# Tuning a nanobody against a Prevotella acyltransferase

The target is an acyltransferase from Prevotella sp. AM34-19LB, possibly just one domain of it: MISSLLKSQFSYIGKIGHRSNFHLLIVKGRLMIGNDVFFNHNVSVTCLNEIVIEDKCTFGNNVVIVDHDHNHDNTGFLKGRIRIGKGTWVGANVVILRNTIIGKNCIIAAGSIVKGYVPDNTLYFQKKETEYRNR

The starting binder is a 120-residue nanobody: QVQLQESGGGLVQAGGSLRLSCAASGSTSGILVMGWYRQAPGKQRELVAAIMSNGSTNYANSVKGRFTISRDNAANTVYLQMNSLKPEDTAVYYCNVFKKETRHELLEYWGQGTQVTVSS

Here is the predicted structure of the unmutated complex.
Amino acid sequence: MISSLLKSQFSYIGKIGHRSNFHLLIVKGRLMIGNDVFFNHNVSVTCLNEIVIEDKCTFGNNVVIVDHDHNHDNTGFLKGRIRIGKGTWVGANVVILRNTIIGKNCIIAAGSIVKGYVPDNTLYFQKKETEYRNR
Amino acid sequence: QVQLQESGGGLVQAGGSLRLSCAASGSTSGILVMGWYRQAPGKQRELVAAIMSNGSTNYANSVKGRFTISRDNAANTVYLQMNSLKPEDTAVYYCNVFKKETRHELLEYWGQGTQVTVSS
């Protein structure tokens, strides 16, 4: 079941497969979902500008897709675009941030935070380092 | 269920070469990506190289030009040719596969690891 507050343009081709607790929120702008797209449990998509999900993409549990962020003084939003190419598999607990283009037939490893460009036919994996700073 | 068996690790002098192999057995249909990760003591596990079923490859920047990944699809075996080895390459090397279990499930499988030690 798609449950969402719709305000602007939402279009999709065919049916949208999903498991429980799937949330779509379109505050402004355009969300497009292609044919044969599947969202696993607890996926959320929040659109303020533009999100395009092409055909045959699959999203693991707890994926978050947001095309915006608050500006520095929290008076508005920094908006961007997201495009996710045909046939891409997004692993569990992935966050896809504004201004991300993921090519076709990619695998985004679980736990990634994705920003920028991922070429077609790529296994995307992040090496993470932890830093500590005094407040 | 997939079982992964790595081989080919060992001790080598800096500038030398090793070739790692990983054979996948069990339910091997649906393997989309085979690859190698490594983990040095006190470090995070990191991707070294991956090869997709269509032959596309990805390499970590630190190994480009020195390491070559290849696979034998009929044998479900992935290889890592490691040339011009440096002490920084010392790590446990793990085989990894991504396998499509169902239309909507992609699972990772890991080998037990093989030690590579590069002496100066």

Residues are numbered sequentially along each chain, not by an antibody scheme. The site lies in the target's loops, where Phe38, Trp89, Ile107, Leu123 and Phe125 offer hydrophobic surface alongside polar residues such as Asp36 and Asn121. The nanobody reaches it with its framework and three binding loops, CDR1 to CDR3.

All structures here are predicted, and every outcome is a model's judgment of them rather than a measurement. Each trial mutates the best design so far, called the parent.

## 1. Asn54Asp and Arg103Lys

The binder's Asn54, in CDR2, grazes target Asn121, while Arg103, in CDR3, forms a salt bridge with target Asp36. What happens with aspartate at 54 and lysine at 103?

Result: The variant is inferior by the score, so the parent stays. No reliable binding pose emerges. Lysine keeps the positive charge, making the new acid a suspect, but this trial cannot separate them.

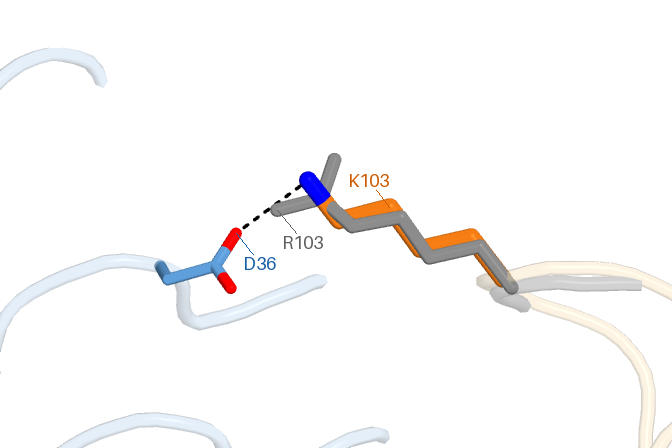
Arg103Lys beside target Asp36, with the old side chain gray, the new one orange and the target's residues blue. In every panel, a dashed line is a polar contact in that particular model; a bond that most other predictions lack is treated as absent in the text.

## 2. Asn54Arg and Phe98Asn

In CDR3, Phe98 rests against target Ile107 and Leu123. How does asparagine fare there, with arginine replacing Asn54 near target Asn121?

Result: The score rates this pair far inferior, and the model cannot place the nanobody confidently. Losing a flat ring against two hydrophobic side chains may be costly, though the long arginine could also interfere.

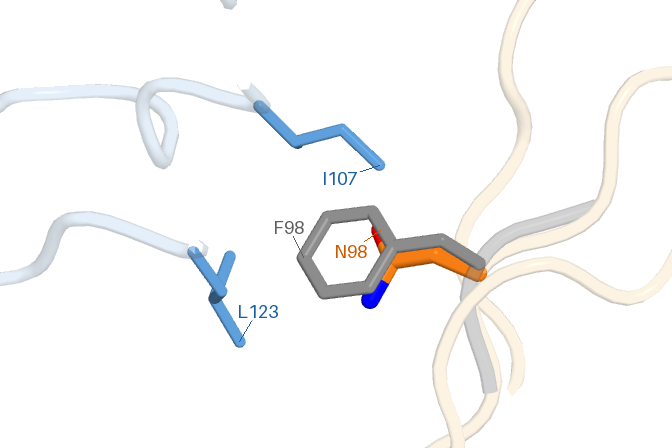
Phe98Asn with target Ile107 and Leu123.

## 3. Ser56Asn and Lys100Leu

Ser56 in CDR2 brushes target Asn121, and Lys100 in CDR3 lies against target Trp89. What do asparagine and leucine do in their places?

Result: Far inferior, with no dependable pose. Lysine can lay its long chain along an aromatic ring while keeping its charge in water, which branched leucine may fail to mimic. Either mutation could be responsible.

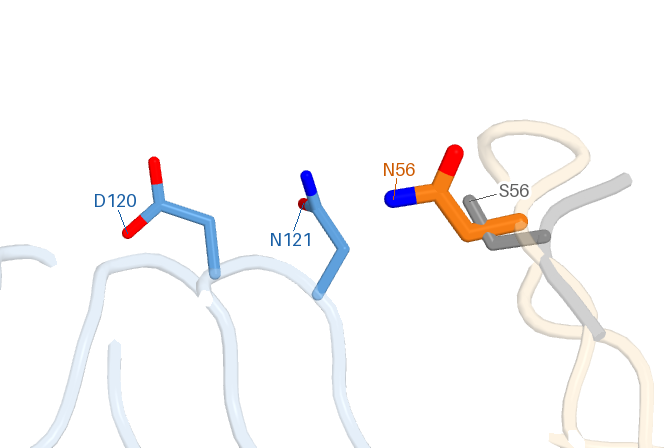
Ser56Asn near target Asp120 and Asn121.

## 4. Met52Leu and Leu106Thr

Met52 in CDR2 contacts target Asn121, while Leu106 in CDR3 packs against target Trp89 and Ile107. How do leucine at 52 and threonine at 106 compare?

Result: The parent remains far superior, and the variant's placement is uncertain. Threonine may be too short and polar to span those two residues, and leucine lacks methionine's flexibility.

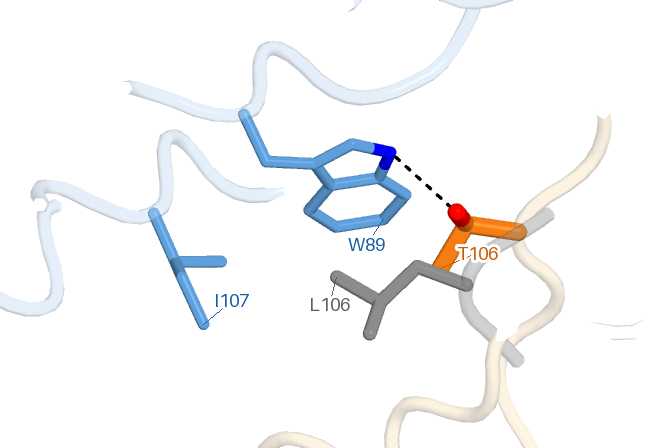
Leu106Thr with target Trp89 and Ile107.

## 5. Phe98Val and Glu105Met

Phe98 covers target Ile107 and Leu123, whereas Glu105 in CDR3 only skims target Trp89. What follows from swapping in valine and methionine?

Result: By the score, this design is far inferior. It has no trustworthy pose to inspect. Valine is hydrophobic but lacks the ring's reach and shape, a plausible cost that cannot be separated from methionine's effect.

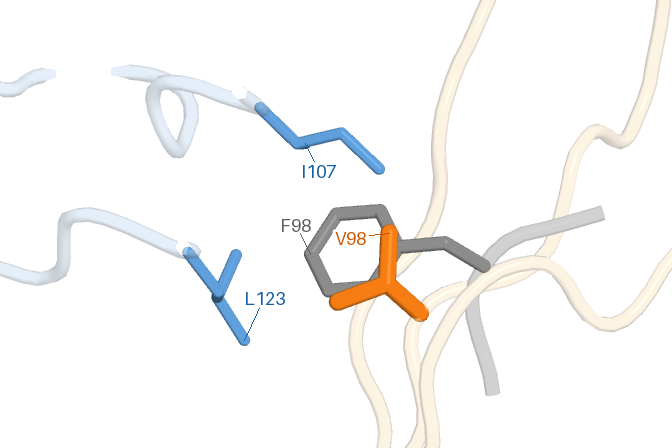
Phe98Val beside target Ile107 and Leu123.

## 6. Val33Ser

Val33 in CDR1 packs against target Ile107. What does a smaller, polar serine do here?

Result: It is superior by the score and becomes the parent. Ser33 touches target Ile107 and Leu123 only lightly, but the binder's Met52 now packs against Ile107. Trimming one side chain probably lets a neighbor settle onto the target.

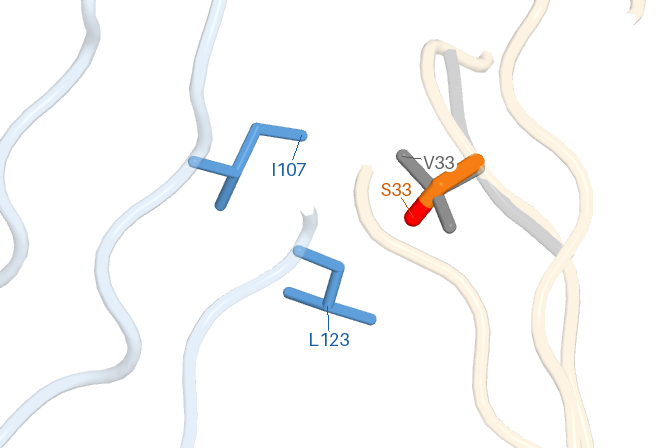
Val33Ser with target Ile107 and Leu123.

## 7. Ser33Leu and His104Tyr

Ser33 sits lightly against target Ile107 and Leu123. His104 in CDR3 rests on target Phe38, and its backbone hydrogen-bonds to target Asn40. How do leucine at 33 and tyrosine at 104 fare?

Result: The pair proves far inferior, without a convincing pose. Both side chains grow, so crowding at either position is a reasonable guess.

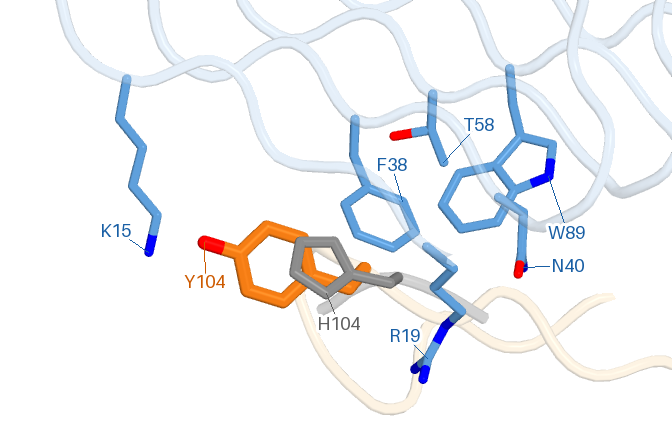
His104Tyr amid target residues including Phe38, Asn40 and Trp89.

## 8. Phe98Ile and Leu106Trp

Both binder residues contact target Ile107, with Phe98 also reaching Leu123 and Leu106 reaching Trp89. What if the first shrinks to isoleucine and the second grows to tryptophan?

Result: The score puts this variant far below the parent, and its pose is unresolved. Both replacements are hydrophobic, suggesting that shape matters as well as greasiness.

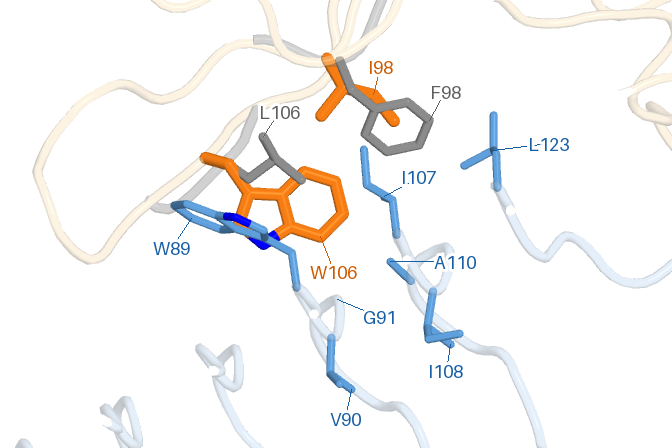
Leu106Trp and Phe98Ile, with target residues including Trp89, Ile107 and Leu123.

## 9. Leu32Lys and Arg103Lys

Leu32 in CDR1 leans on target Ile107, and Arg103 pairs with target Asp36. What does lysine at both positions bring?

Result: A superior design, and both mutations carry forward. Lys103 keeps the salt bridge, while Lys32 only grazes Ile107, so the contacts do not explain the gain. Lysine's acceptance at 103 does cast more suspicion on Asn54Asp in trial 1, although the parent differs.

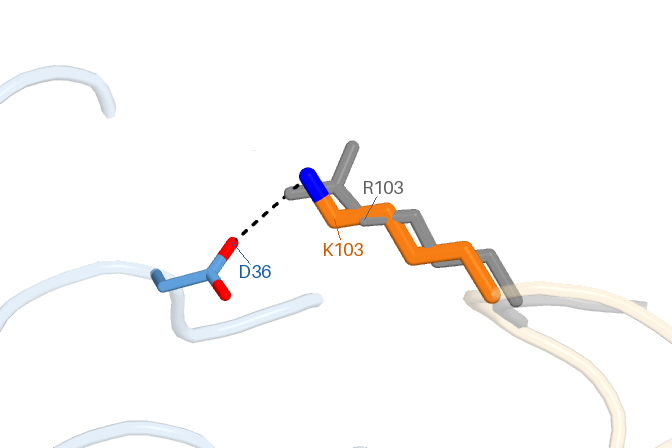
Arg103Lys opposite target Asp36.

## 10. Ser33Pro and Leu106Val

Ser33 skims target Ile107 and Leu123, while Leu106 spans target Trp89 and Ile107. How does the design respond to proline at 33 and valine at 106?

Result: It is far inferior by the score, with no clear docking position. Proline restricts the backbone and removes its hydrogen-bond donor, and valine shortens a packing side chain. Either might unsettle the fit.

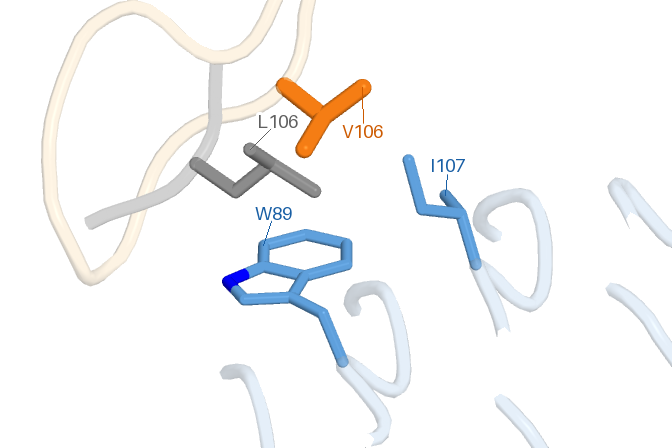
Leu106Val beside target Trp89 and Ile107.

## 11. Thr102Phe and His104Gln

In CDR3, Thr102 brushes target Trp89 and His104 lies against target Phe38. What comes of phenylalanine at 102 and glutamine at 104?

Result: The parent is far superior to this variant, which the model cannot position reliably. Glutamine gives up a ring against Phe38, and phenylalanine may crowd Trp89.

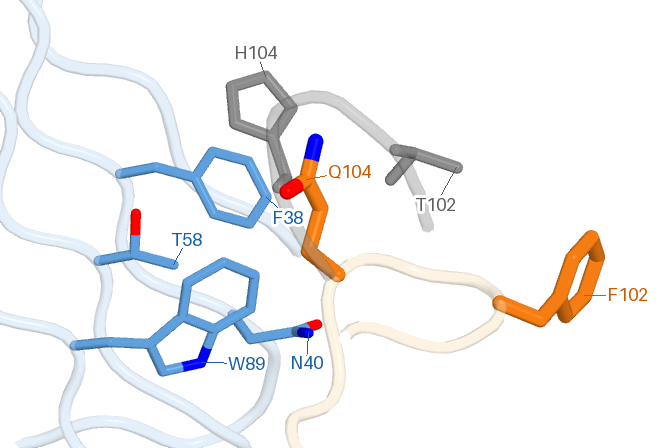
His104Gln and Thr102Phe near target Phe38, Asn40, Thr58 and Trp89.

## 12. Lys103Asn and Leu106Tyr

Lys103 bridges to target Asp36, and Leu106 nestles against target Trp89 and Ile107. How do asparagine and tyrosine serve in their places?

Result: Far inferior, and no credible pose is found. Neutral asparagine cannot form a salt bridge, and tyrosine may fit leucine's space poorly. Their shares of the loss are unknown.

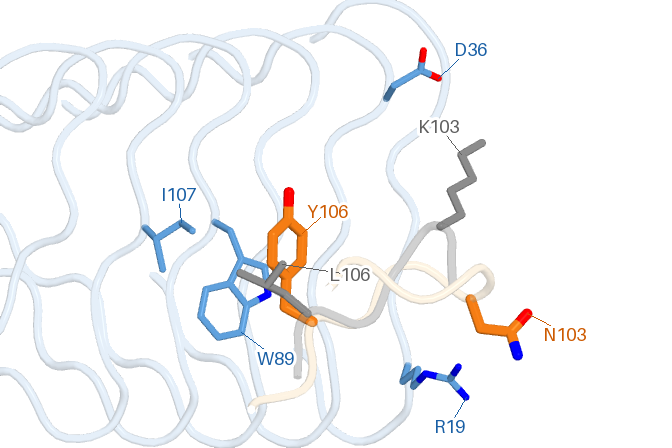
Leu106Tyr and Lys103Asn with target Arg19, Asp36, Trp89 and Ile107.

## 13. Ser33Asn

Ser33 makes only glancing contact with target Ile107 and Leu123. What changes with asparagine, also polar but larger?

Result: The score finds it inferior, so serine stays. Asn33 keeps the same light contacts and the binder's Ser56 now packs against target Asn121, but Met52 loses its contact with target Leu123. The extra bulk may nudge CDR2 away from the hydrophobic patch.

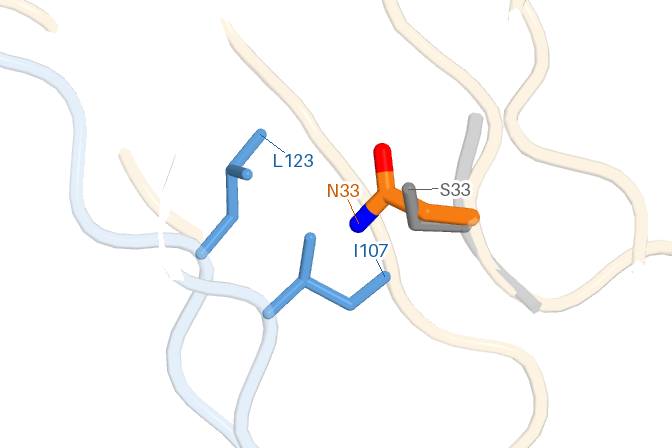
Ser33Asn next to target Ile107 and Leu123.

## 14. Phe98His and Leu107Glu

Phe98 packs against target Ile107 and Leu123, while the binder's own Leu107, in CDR3, has no lasting target contact. What do histidine and glutamate do at these positions?

Result: Together they are superior, giving a new parent. His98 keeps both contacts, Glu107 still has no steady partner, and framework Leu47 gains packing against target Leu123. Histidine preserves a flat ring, which asparagine, valine and isoleucine lack. That may explain why it fits, though neither mutation can claim the gain alone.

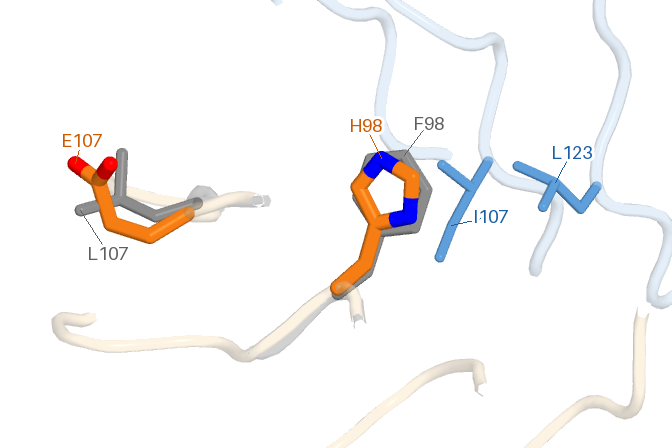
Phe98His and Leu107Glu, with target Ile107 and Leu123.

## 15. Ser29Phe and Ser33Ala

In CDR1, Ser29 makes no consistent target contact, and Ser33 grazes target Ile107 and Leu123. How do phenylalanine at 29 and alanine at 33 compare?

Result: This variant is superior by the score, and both mutations are kept. Phe29 has no steady contact either, and Ala33 retains the light touches, so the contacts offer no clear explanation. A small nonpolar side chain may suit the patch, or Phe29 may act indirectly.

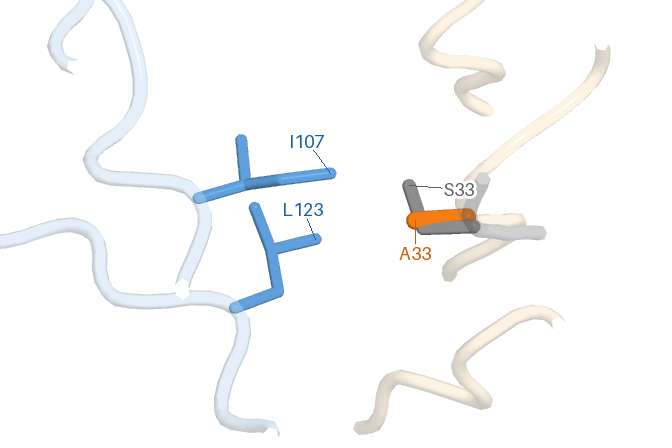
Ser33Ala with target Ile107 and Leu123.

## What this target wants

The best design overall comes from trial 15: QVQLQESGGGLVQAGGSLRLSCAASGSTFGIKAMGWYRQAPGKQRELVAAIMSNGSTNYANSVKGRFTISRDNAANTVYLQMNSLKPEDTAVYYCNVHKKETKHELEEYWGQGTQVTVSS

It carries Ser29Phe, Leu32Lys, Val33Ala, Phe98His, Arg103Lys and Leu107Glu. It is far superior to the start by the score, and its interface is predicted with confidence.

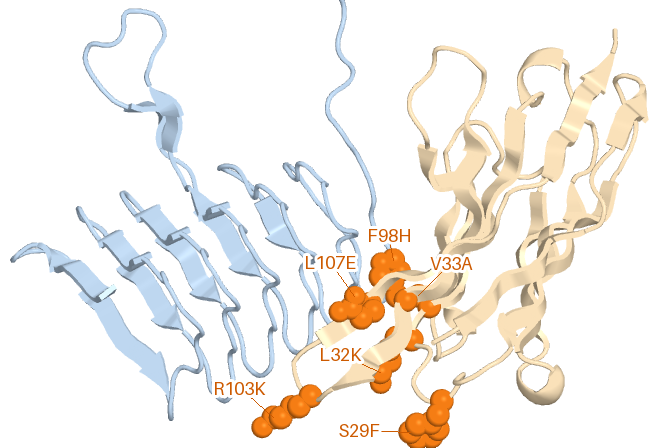
The final complex, with the target pale blue, the binder pale orange and side chains that differ from the start as orange spheres.

The predictions favor close packing around target Ile107 and Leu123. Binder position 98 suits a flat ring, histidine or phenylalanine, while a small alanine or serine at 33 appears to leave room for Met52. Leucine is favored at 106, spanning target Trp89 and Ile107.

Around that core, the modelled interface pairs lysine or arginine at 103 with target Asp36, His104 with target Phe38, and Lys100 with target Trp89. Binder Tyr37 and Leu47 cover target Phe125, and Leu47 and Ala50 meet target Leu123. Two binder asparagines supply hydrogen bonds, Asn54 to target Asn121 and Asn58 to the backbone of target Leu123.

The predictions discourage bulk or proline at 33, losing the ring at 98, charge at 54, a neutral residue at 103, and replacing His104 or Leu106. Most of these warnings come from paired mutations, so they are tentative. The preference for a small residue at 33 is the best supported, because single mutations test it directly.